# Refining a minibinder against an Actinomycetes ATP-dependent endonuclease

Target endonuclease: MPLGPHPHVVVLVEGRSDAAALAVLLTARGLDANGRVKLVSMGGVTNVARELRRALSEHPGAAVLGLYDAAEERFVVGALQRAHVLPDGPVDLVAHGFFLCDRDLEDELIRAVGTATVEEALAEMGHLERFRTFQHQPEWRGRPLADQLHRFAGSGSGRKAALAERLAVRLEPGTTPPPLTSLVDRVAAQVARS

Starting 87-residue minibinder: MEKPEDRESFEEWFKRALKEIKEFLKELKKKGGVSPEELAFEARFLFNGLYQRYVAANPNVPPPEEFFKFYEKFLKFVKKVLEELFQ

The two are predicted to dock like this:
């Protein structure tokens, strides 16, 4: 089987917003050039077994890395076990290149850039007035601003991805969420291997 | 003291992986209902999963050129095993 240009790394993420944010960080580090990194949006964590099987079948030898949140952990662990990636016994997802976003990536991004910055991004997107209306709903008024922003961001797939990209552009080196830093550093390490 | 996986060469790992894959193919063939093509796919899937496990435990992974030389050996091995199982 002859090998042409193939990725050295495949990165699996749950959705388009994760992929949008990560793409910004990879571009900033020059890591997405030359086809060495393939970024895969799975379209939901329930597809992780299928997408892992695809990555391992189509890209032999490539490292497979990813992000997940706490609610997704069982799906990721199960898929890695069925693919024979994880050994029997205690699970160490970091050793296998899978990094935890505690709640989810949106929460990590909101906390990293701060609520004022998120509101500025919503204004640029033309959504700030809709957000103000959402804030006044009985279920949501009185809740912390960060929680309101998190919920509002999640209420439309196009909005979620566009916002994630805009927030990622505003990340500073010292404030980048740890799971994103860890993942990007691992991608860099894998790409550096020749 | 270092873990055995940290000291295992890629070549030593490769030999163990081939043994595991042969046993896996024998067991899967016994269960029935699988074509040679399906078994070949499952062999590749298992090999690449085991390789990811090896990489996670070992700092001294082969460069891509070396990996693919052994990958070609693996593909020939699977072909031979399947010819034996379906003779």

The site ran from a target helix bearing Arg53, Leu56 and Ser57, through the loop at Pro60 and Gly61, to a neighbouring patch around His84 and Val85. The binder met it mainly with helix 2, supported by helix 3. All structures and binding outcomes here were model predictions, so experiments might show something different.

## Step 1: Position 64

The opening swap was proline 64 to tyrosine, in binder helix 3, where the proline had touched target Ser194. With this swap present, the binder's hold was predicted to tighten. Tyr64 lay against target His8 and Arg193 and hydrogen-bonded to the His8 backbone, probably benefiting from its longer reach. This design became the running best.

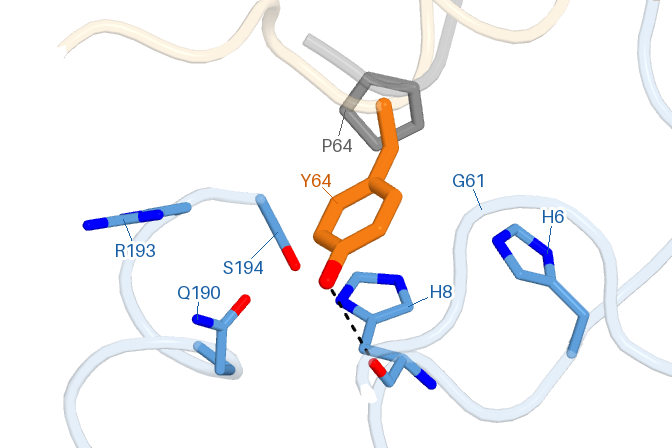
Proline 64 to tyrosine, with the old side chain gray, the new one orange, and target residues including His8, Arg193 and Ser194 blue. Dashes in these pictures mark polar contacts in a single prediction; the text goes by what most predictions agree on, which may be fewer bonds.

## Step 2: Positions 42, 48, 49 and 67

This step combined glutamate 42 to aspartate, asparagine 48 to glutamate, glycine 49 to leucine and phenylalanine 67 to isoleucine. The originals had, respectively, paired with target Arg53, hydrogen-bonded to the Leu56 backbone, skimmed Val85, and covered Pro60 and Gly61. Together, the swaps were a large predicted setback for binding. The variant could not be placed reliably, and no single swap could be blamed.

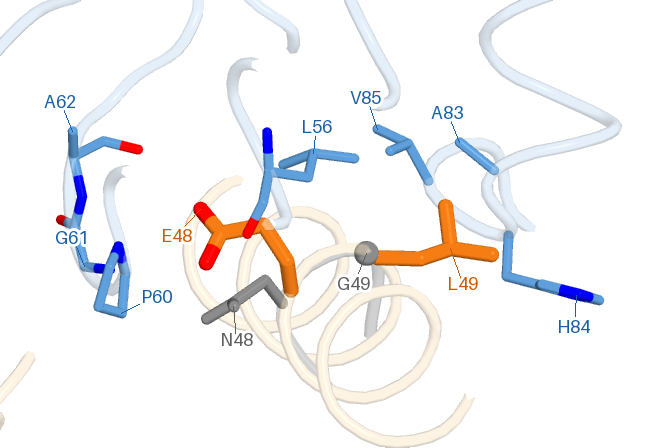
Asparagine 48 to glutamate and glycine 49 to leucine, overlaid on the earlier pose near target Leu56, Pro60 and Val85.

## Step 3: Position 64

Swapping tyrosine 64 to valine removed the ring beside target His8 and Arg193. The running best remained the better predicted binder. The valine touched target His8 and Ser194 without the hydrogen bond, and was probably too short to fill the space.

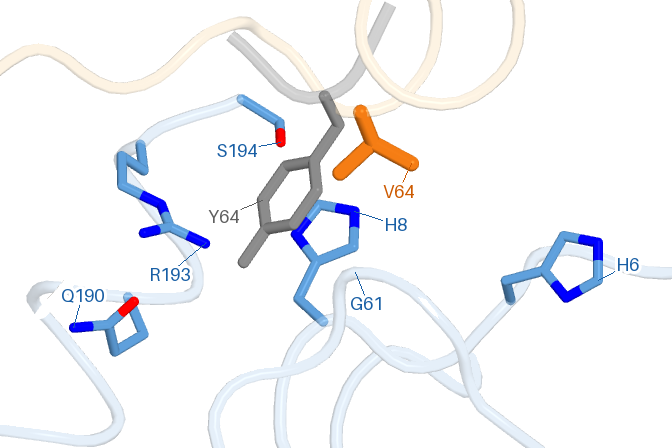
Tyrosine 64 to valine near target His8, Arg193 and Ser194.

## Step 4: Position 67

Phenylalanine 67 to arginine replaced a helix 3 ring resting on target Pro60 and Gly61. The hold was predicted to loosen greatly, and no dependable arrangement emerged. A charged, flexible side chain was probably a poor cover for this loop.

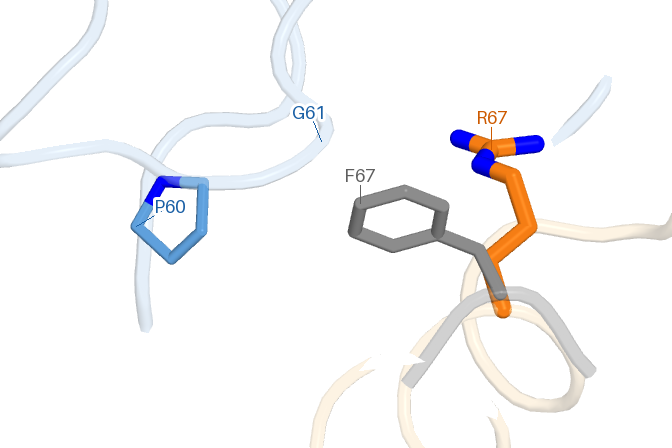
Phenylalanine 67 to arginine near target Pro60 and Gly61.

## Step 5: Position 45

Phenylalanine 45 to isoleucine altered a helix 2 contact with target Arg53, Leu56 and Ala83. Introduced into this binder, the swap was a predicted improvement for binding. Ile45 met target Arg53, Ser57 and Ala83, and binder Gln52 regained a hydrogen bond to the target Val64 backbone, lost in step 1. A compact hydrophobic group may have let the helix settle better. The swap was kept.

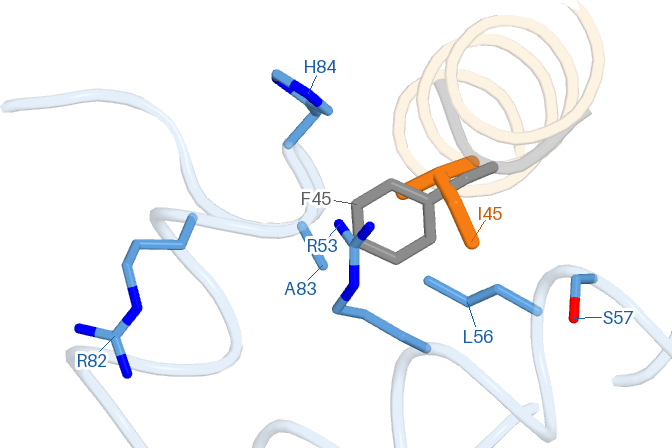
Phenylalanine 45 to isoleucine near target Arg53, Leu56, Ser57 and Ala83.

## Step 6: Positions 21, 53, 64 and 68

The swaps were isoleucine 21 to valine, arginine 53 to tyrosine, tyrosine 64 to leucine and phenylalanine 68 to glutamate. Binder Ile21 had no lasting target contact, Arg53 bonded to the target backbone from His84 to Leu86, and both rings touched the target's N-terminal loop. The variant matched the running best in predicted binding and was not kept. Tyr53 lay against target Val85, Pro87 and His96, Leu64 met His8 and Gly61, and Glu68 only grazed His6. New packing may have offset the lost hydrogen bonds.

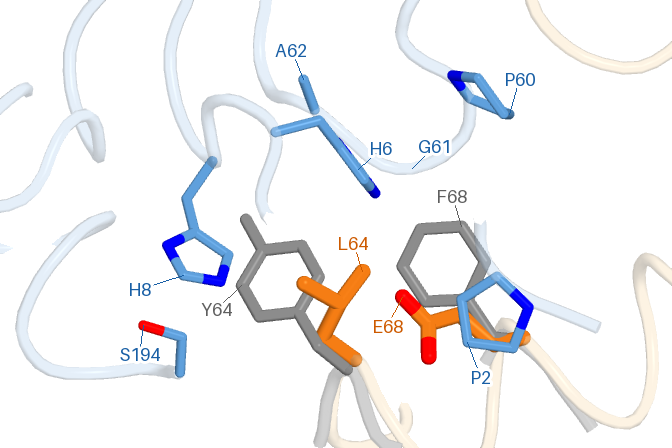
Tyrosine 64 to leucine and phenylalanine 68 to glutamate near target His6, His8 and Pro60.

## Step 7: Position 52

Glutamine 52 to asparagine shortened a helix 2 residue that touched target Leu56 and Val85 and bonded to the backbone of target Ala62 and Val64. The predicted hold stayed about the same. Asn52 preserved those hydrogen bonds, suggesting that either amide could reach. The running best retained glutamine.

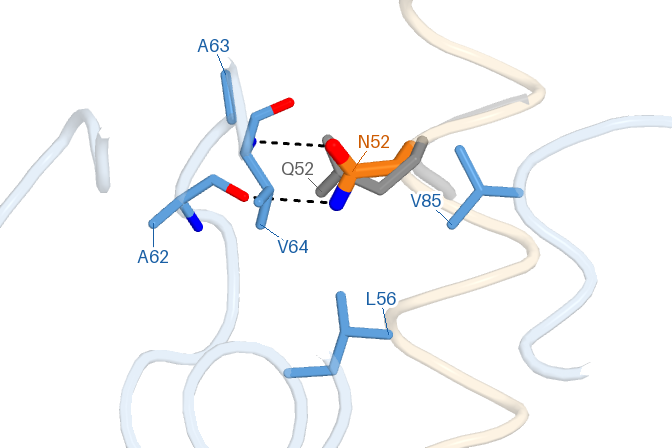
Glutamine 52 to asparagine near target Ala62, Val64 and Val85.

## Step 8: Positions 42, 45 and 51

Glutamate 42 to aspartate, isoleucine 45 to arginine and tyrosine 51 to phenylalanine came together in helix 2. Glu42 and Ile45 had contacted target Arg53, while Tyr51 touched target Gly61 and bonded to Arg193. The set was a severe setback for computed binding, with no trustworthy placement. Adding positive charge beside target Arg53 while shortening its acidic partner might have contributed.

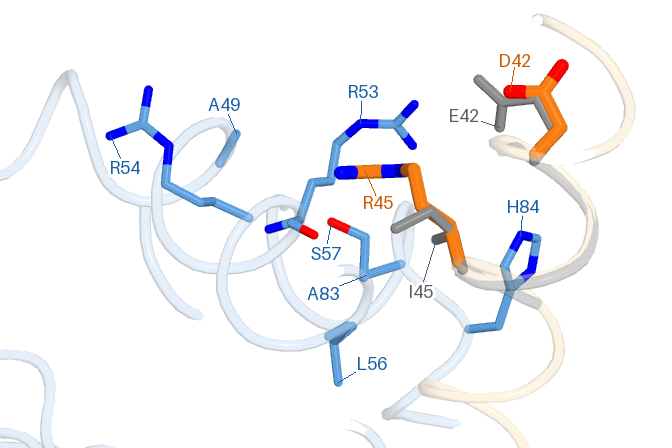
Isoleucine 45 to arginine and glutamate 42 to aspartate, overlaid on the earlier pose near target Arg53 and Ser57.

## Step 9: Position 49

Glycine 49 to leucine added a side chain where helix 2 had skimmed target Leu56, Ala83, His84 and Val85. The running best was by far the better predicted binder. Leu49 touched target Val85, but binder Ile45 and Leu46 lost their contacts with target Ala83 and His84. The added bulk probably wedged the surfaces apart.

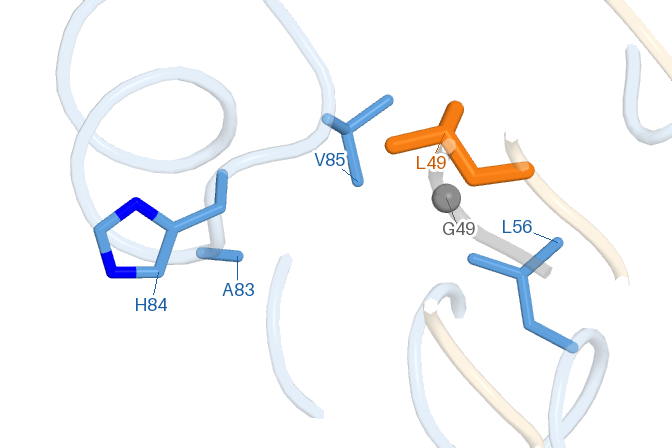
Glycine 49 to leucine near target Leu56, Ala83, His84 and Val85.

## Step 10: Positions 53, 64 and 82

This step joined arginine 53 to histidine, tyrosine 64 to leucine and leucine 82 to isoleucine. The arginine had bonded to the target backbone around Val85 and the tyrosine to His8 and Arg193, while binder Leu82 made no lasting contact. With these swaps, the modelled hold loosened. Of the arginine's hydrogen bonds, His53 kept only that to target Val85; Leu64 touched target His8 and Gly61, and Ile82 stayed uninvolved. Lost polar contacts may have added up.

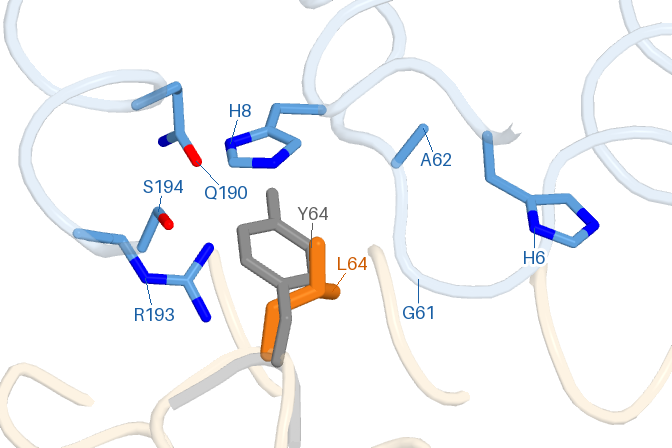
Tyrosine 64 to leucine near target His8, Gly61 and Arg193.

## Step 11: Position 64

Tyrosine 64 to leucine was then tried alone, again replacing the partner of target His8 and Arg193. It was a neutral change for predicted binding and was not kept. Leu64 nestled against target His8 and Gly61, suggesting that sufficient bulk mattered more than hydrogen bonding. The loss in step 10 therefore probably involved the other swaps or their combination with this one.

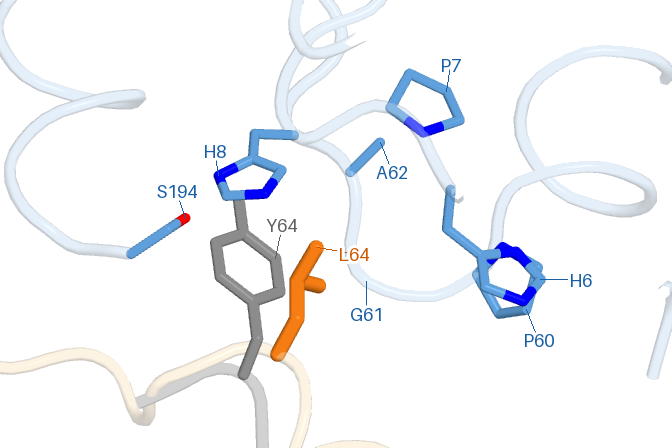
Tyrosine 64 to leucine near target His8, Pro60 and Gly61.

## Step 12: Positions 45, 46, 48 and 50

Helix 2 received isoleucine 45 to glutamine, leucine 46 to asparagine, asparagine 48 to leucine and leucine 50 to glutamine. The hydrophobic originals had sat by target Ala83 and His84, and Asn48 had bonded to the target Leu56 backbone. The running best was predicted to bind far better. No reliable complex emerged, plausibly because the helix's pattern of polar and oily groups had been inverted.

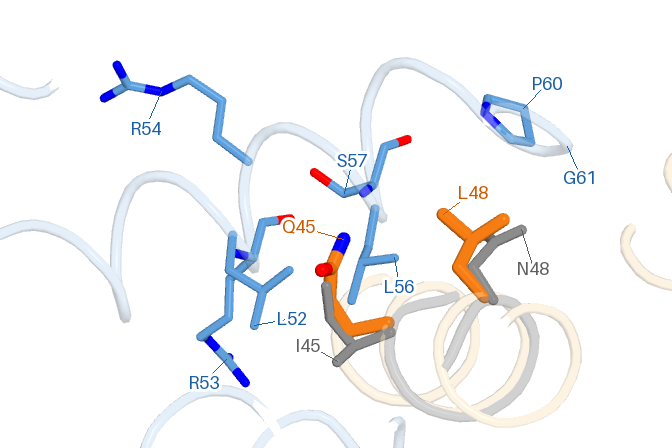
Asparagine 48 to leucine and isoleucine 45 to glutamine, overlaid on the earlier pose near target Arg53, Leu56 and Pro60.

## Step 13: Position 49

Glycine 49 to tyrosine revisited the spot that brushed target Leu56 and Ala83 through Val85. The hold was predicted to loosen sharply. Tyr49 reached target His84, Leu86 and His96, but binder Leu46 lost its contact and Gln52 its bond to target Val64. As with leucine, a large side chain apparently displaced more useful interactions than it made.

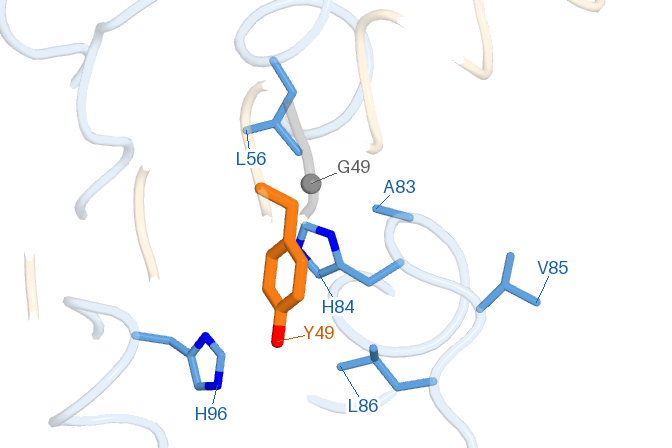
Glycine 49 to tyrosine near target His84, Leu86 and His96.

## Step 14: Positions 46, 52, 61 and 68

The swaps were leucine 46 to alanine, glutamine 52 to asparagine, valine 61 to threonine and phenylalanine 68 to tryptophan. Their old target partners were, in order, His84, the Ala62 and Val64 backbone, Arg193, and a patch of Pro2, His6 and Pro60. The combination improved predicted binding and was carried forward.

Thr61, in a binder loop, hydrogen-bonded to target Arg193, and Trp68 covered target Met1, Pro2 and Pro60. Binder Phe24 and Leu50 joined Ala46 around target His84, while Asn52 kept the backbone bonds. Several of these changes may have helped, although Asn52 alone had been neutral.

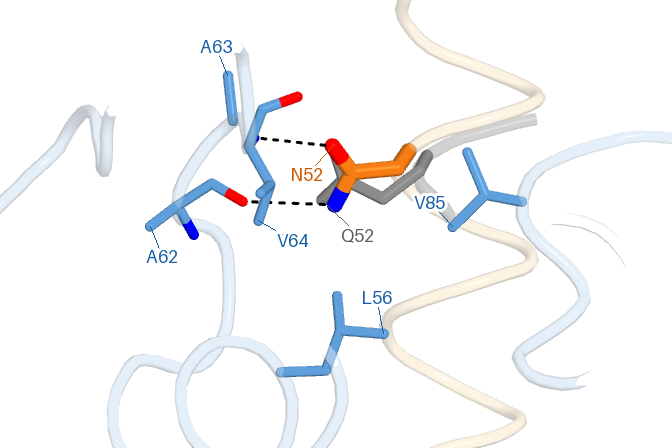
Glutamine 52 to asparagine near target Leu56, Ala62, Val64 and Val85.

## Step 15: Positions 44, 60 and 71

Next came arginine 44 to isoleucine, asparagine 60 to valine and tyrosine 71 to phenylalanine. Arg44 had grazed target Leu56 and Ser57, binder Asn60 lacked a steady partner, and Tyr71 touched target Pro60. The variant outperformed the running best as a predicted binder and replaced it. The new side chains had much the same contacts, leaving the gain largely unexplained, though the backbones of binder Asn58 and Pro59 now bonded to target Arg193.

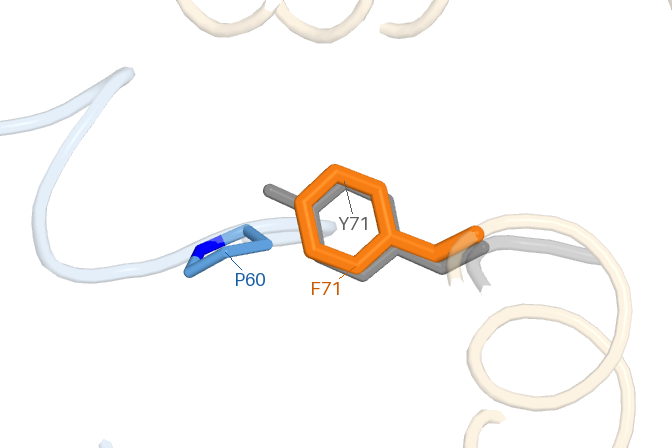
Tyrosine 71 to phenylalanine near target Pro60.

## Step 16: Positions 46, 50, 51 and 64

This step combined alanine 46 to glutamine, leucine 50 to asparagine, tyrosine 51 to arginine and tyrosine 64 to phenylalanine. The first two had flanked target His84, and both tyrosines touched target Gly61. The predicted hold loosened. The binder shifted, with Gln46 and Arg51 bonding to the backbone of target His84 and Gly61, and Phe64 meeting target Leu3, His8 and Ala192. Those gains apparently did not repay contacts lost at binder positions 45, 48 and 50.

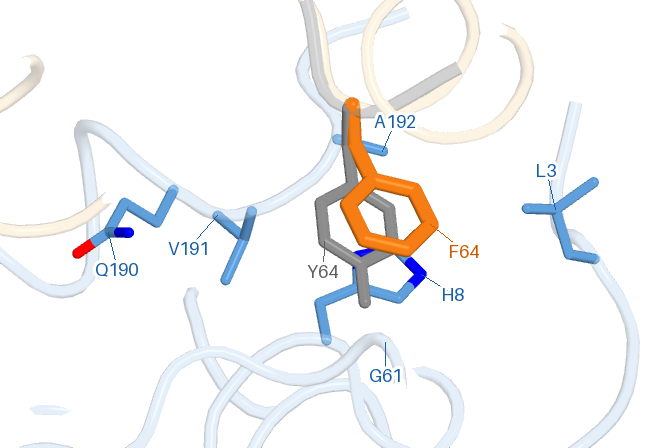
Tyrosine 64 to phenylalanine near target Leu3, His8 and Ala192, with the old binder overlaid on the new pose.

## Step 17: Positions 24, 45, 64 and 67

Phenylalanine 24 to asparagine, isoleucine 45 to serine, tyrosine 64 to leucine and phenylalanine 67 to serine spanned all three helices. Their target partners had included His84, Leu56, His8 and Pro60, respectively. The set was a major setback for predicted binding. The variant had no credible placement, probably because several hydrophobic contacts were stripped away at once.

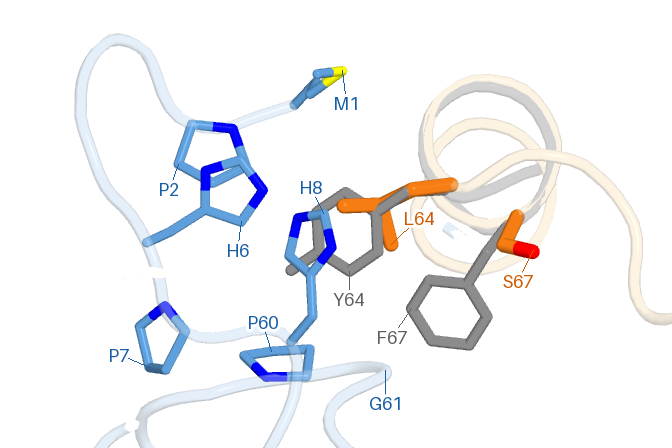
Tyrosine 64 to leucine and phenylalanine 67 to serine, overlaid on the earlier pose near target His8, Pro60 and Gly61.

## Step 18: Positions 45, 46 and 55

Helix 2 received isoleucine 45 to proline, alanine 46 to glycine and valine 55 to alanine. Ile45 had touched target Arg53, Leu56 and Ala83, Ala46 had met His84, and Val55 had brushed Gln190 and Arg193. The running best stayed the better predicted binder. Pro45 missed target Ala83, and Gly46 and Ala55 made only faint contact. Proline and glycine may also have destabilized the helix.

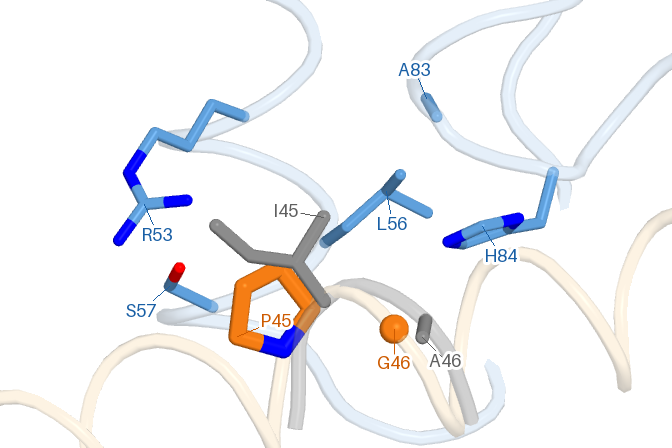
Isoleucine 45 to proline and alanine 46 to glycine near target Arg53, Ala83 and His84.

## The overall best

The design from step 15, carrying the swaps of steps 1, 5, 14 and 15, was predicted to bind far better than the start.

Its sequence: MEKPEDRESFEEWFKRALKEIKEFLKELKKKGGVSPEELAFEAIIAFNGLYNRYVAANPVTPPYEEFWKFFEKFLKFVKKVLEELFQ

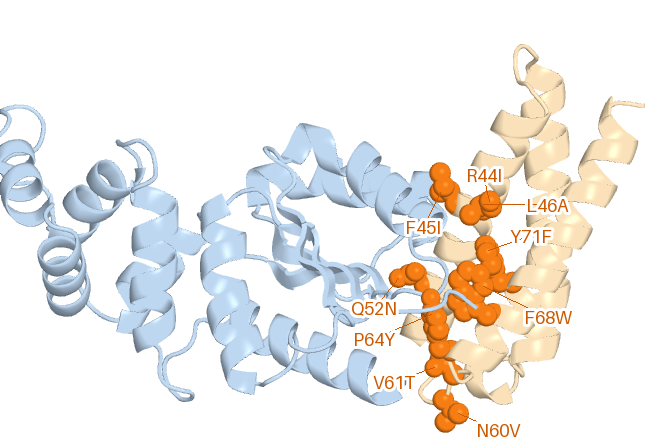
The whole final complex, with the target pale blue, the binder pale orange and side chains that differ from the start as orange spheres.

## What this target wanted from a binder

On binder helix 2, the predictions favored a compact hydrophobic residue at 45, glycine at 49, and amides at 48 and 52 to bond with exposed target backbone. The best design also retained Glu42 opposite target Arg53, used its own Arg53 to grip the target backbone around Val85, and surrounded target His84 with nonpolar residues at 24, 46 and 50. Those features, like Asn48, were never tested singly.

On helix 3, the predictions favored a sizeable residue such as tyrosine or leucine at 64 beside target His8, and phenylalanine at 67 over target Pro60, accompanied in the best design by rings at 68 and 71. They disfavored bulk at 49, proline or valine at 64, arginine at 67, and combinations that made the hydrophobic face of helix 2 polar or put helix-breaking residues at 45 and 46.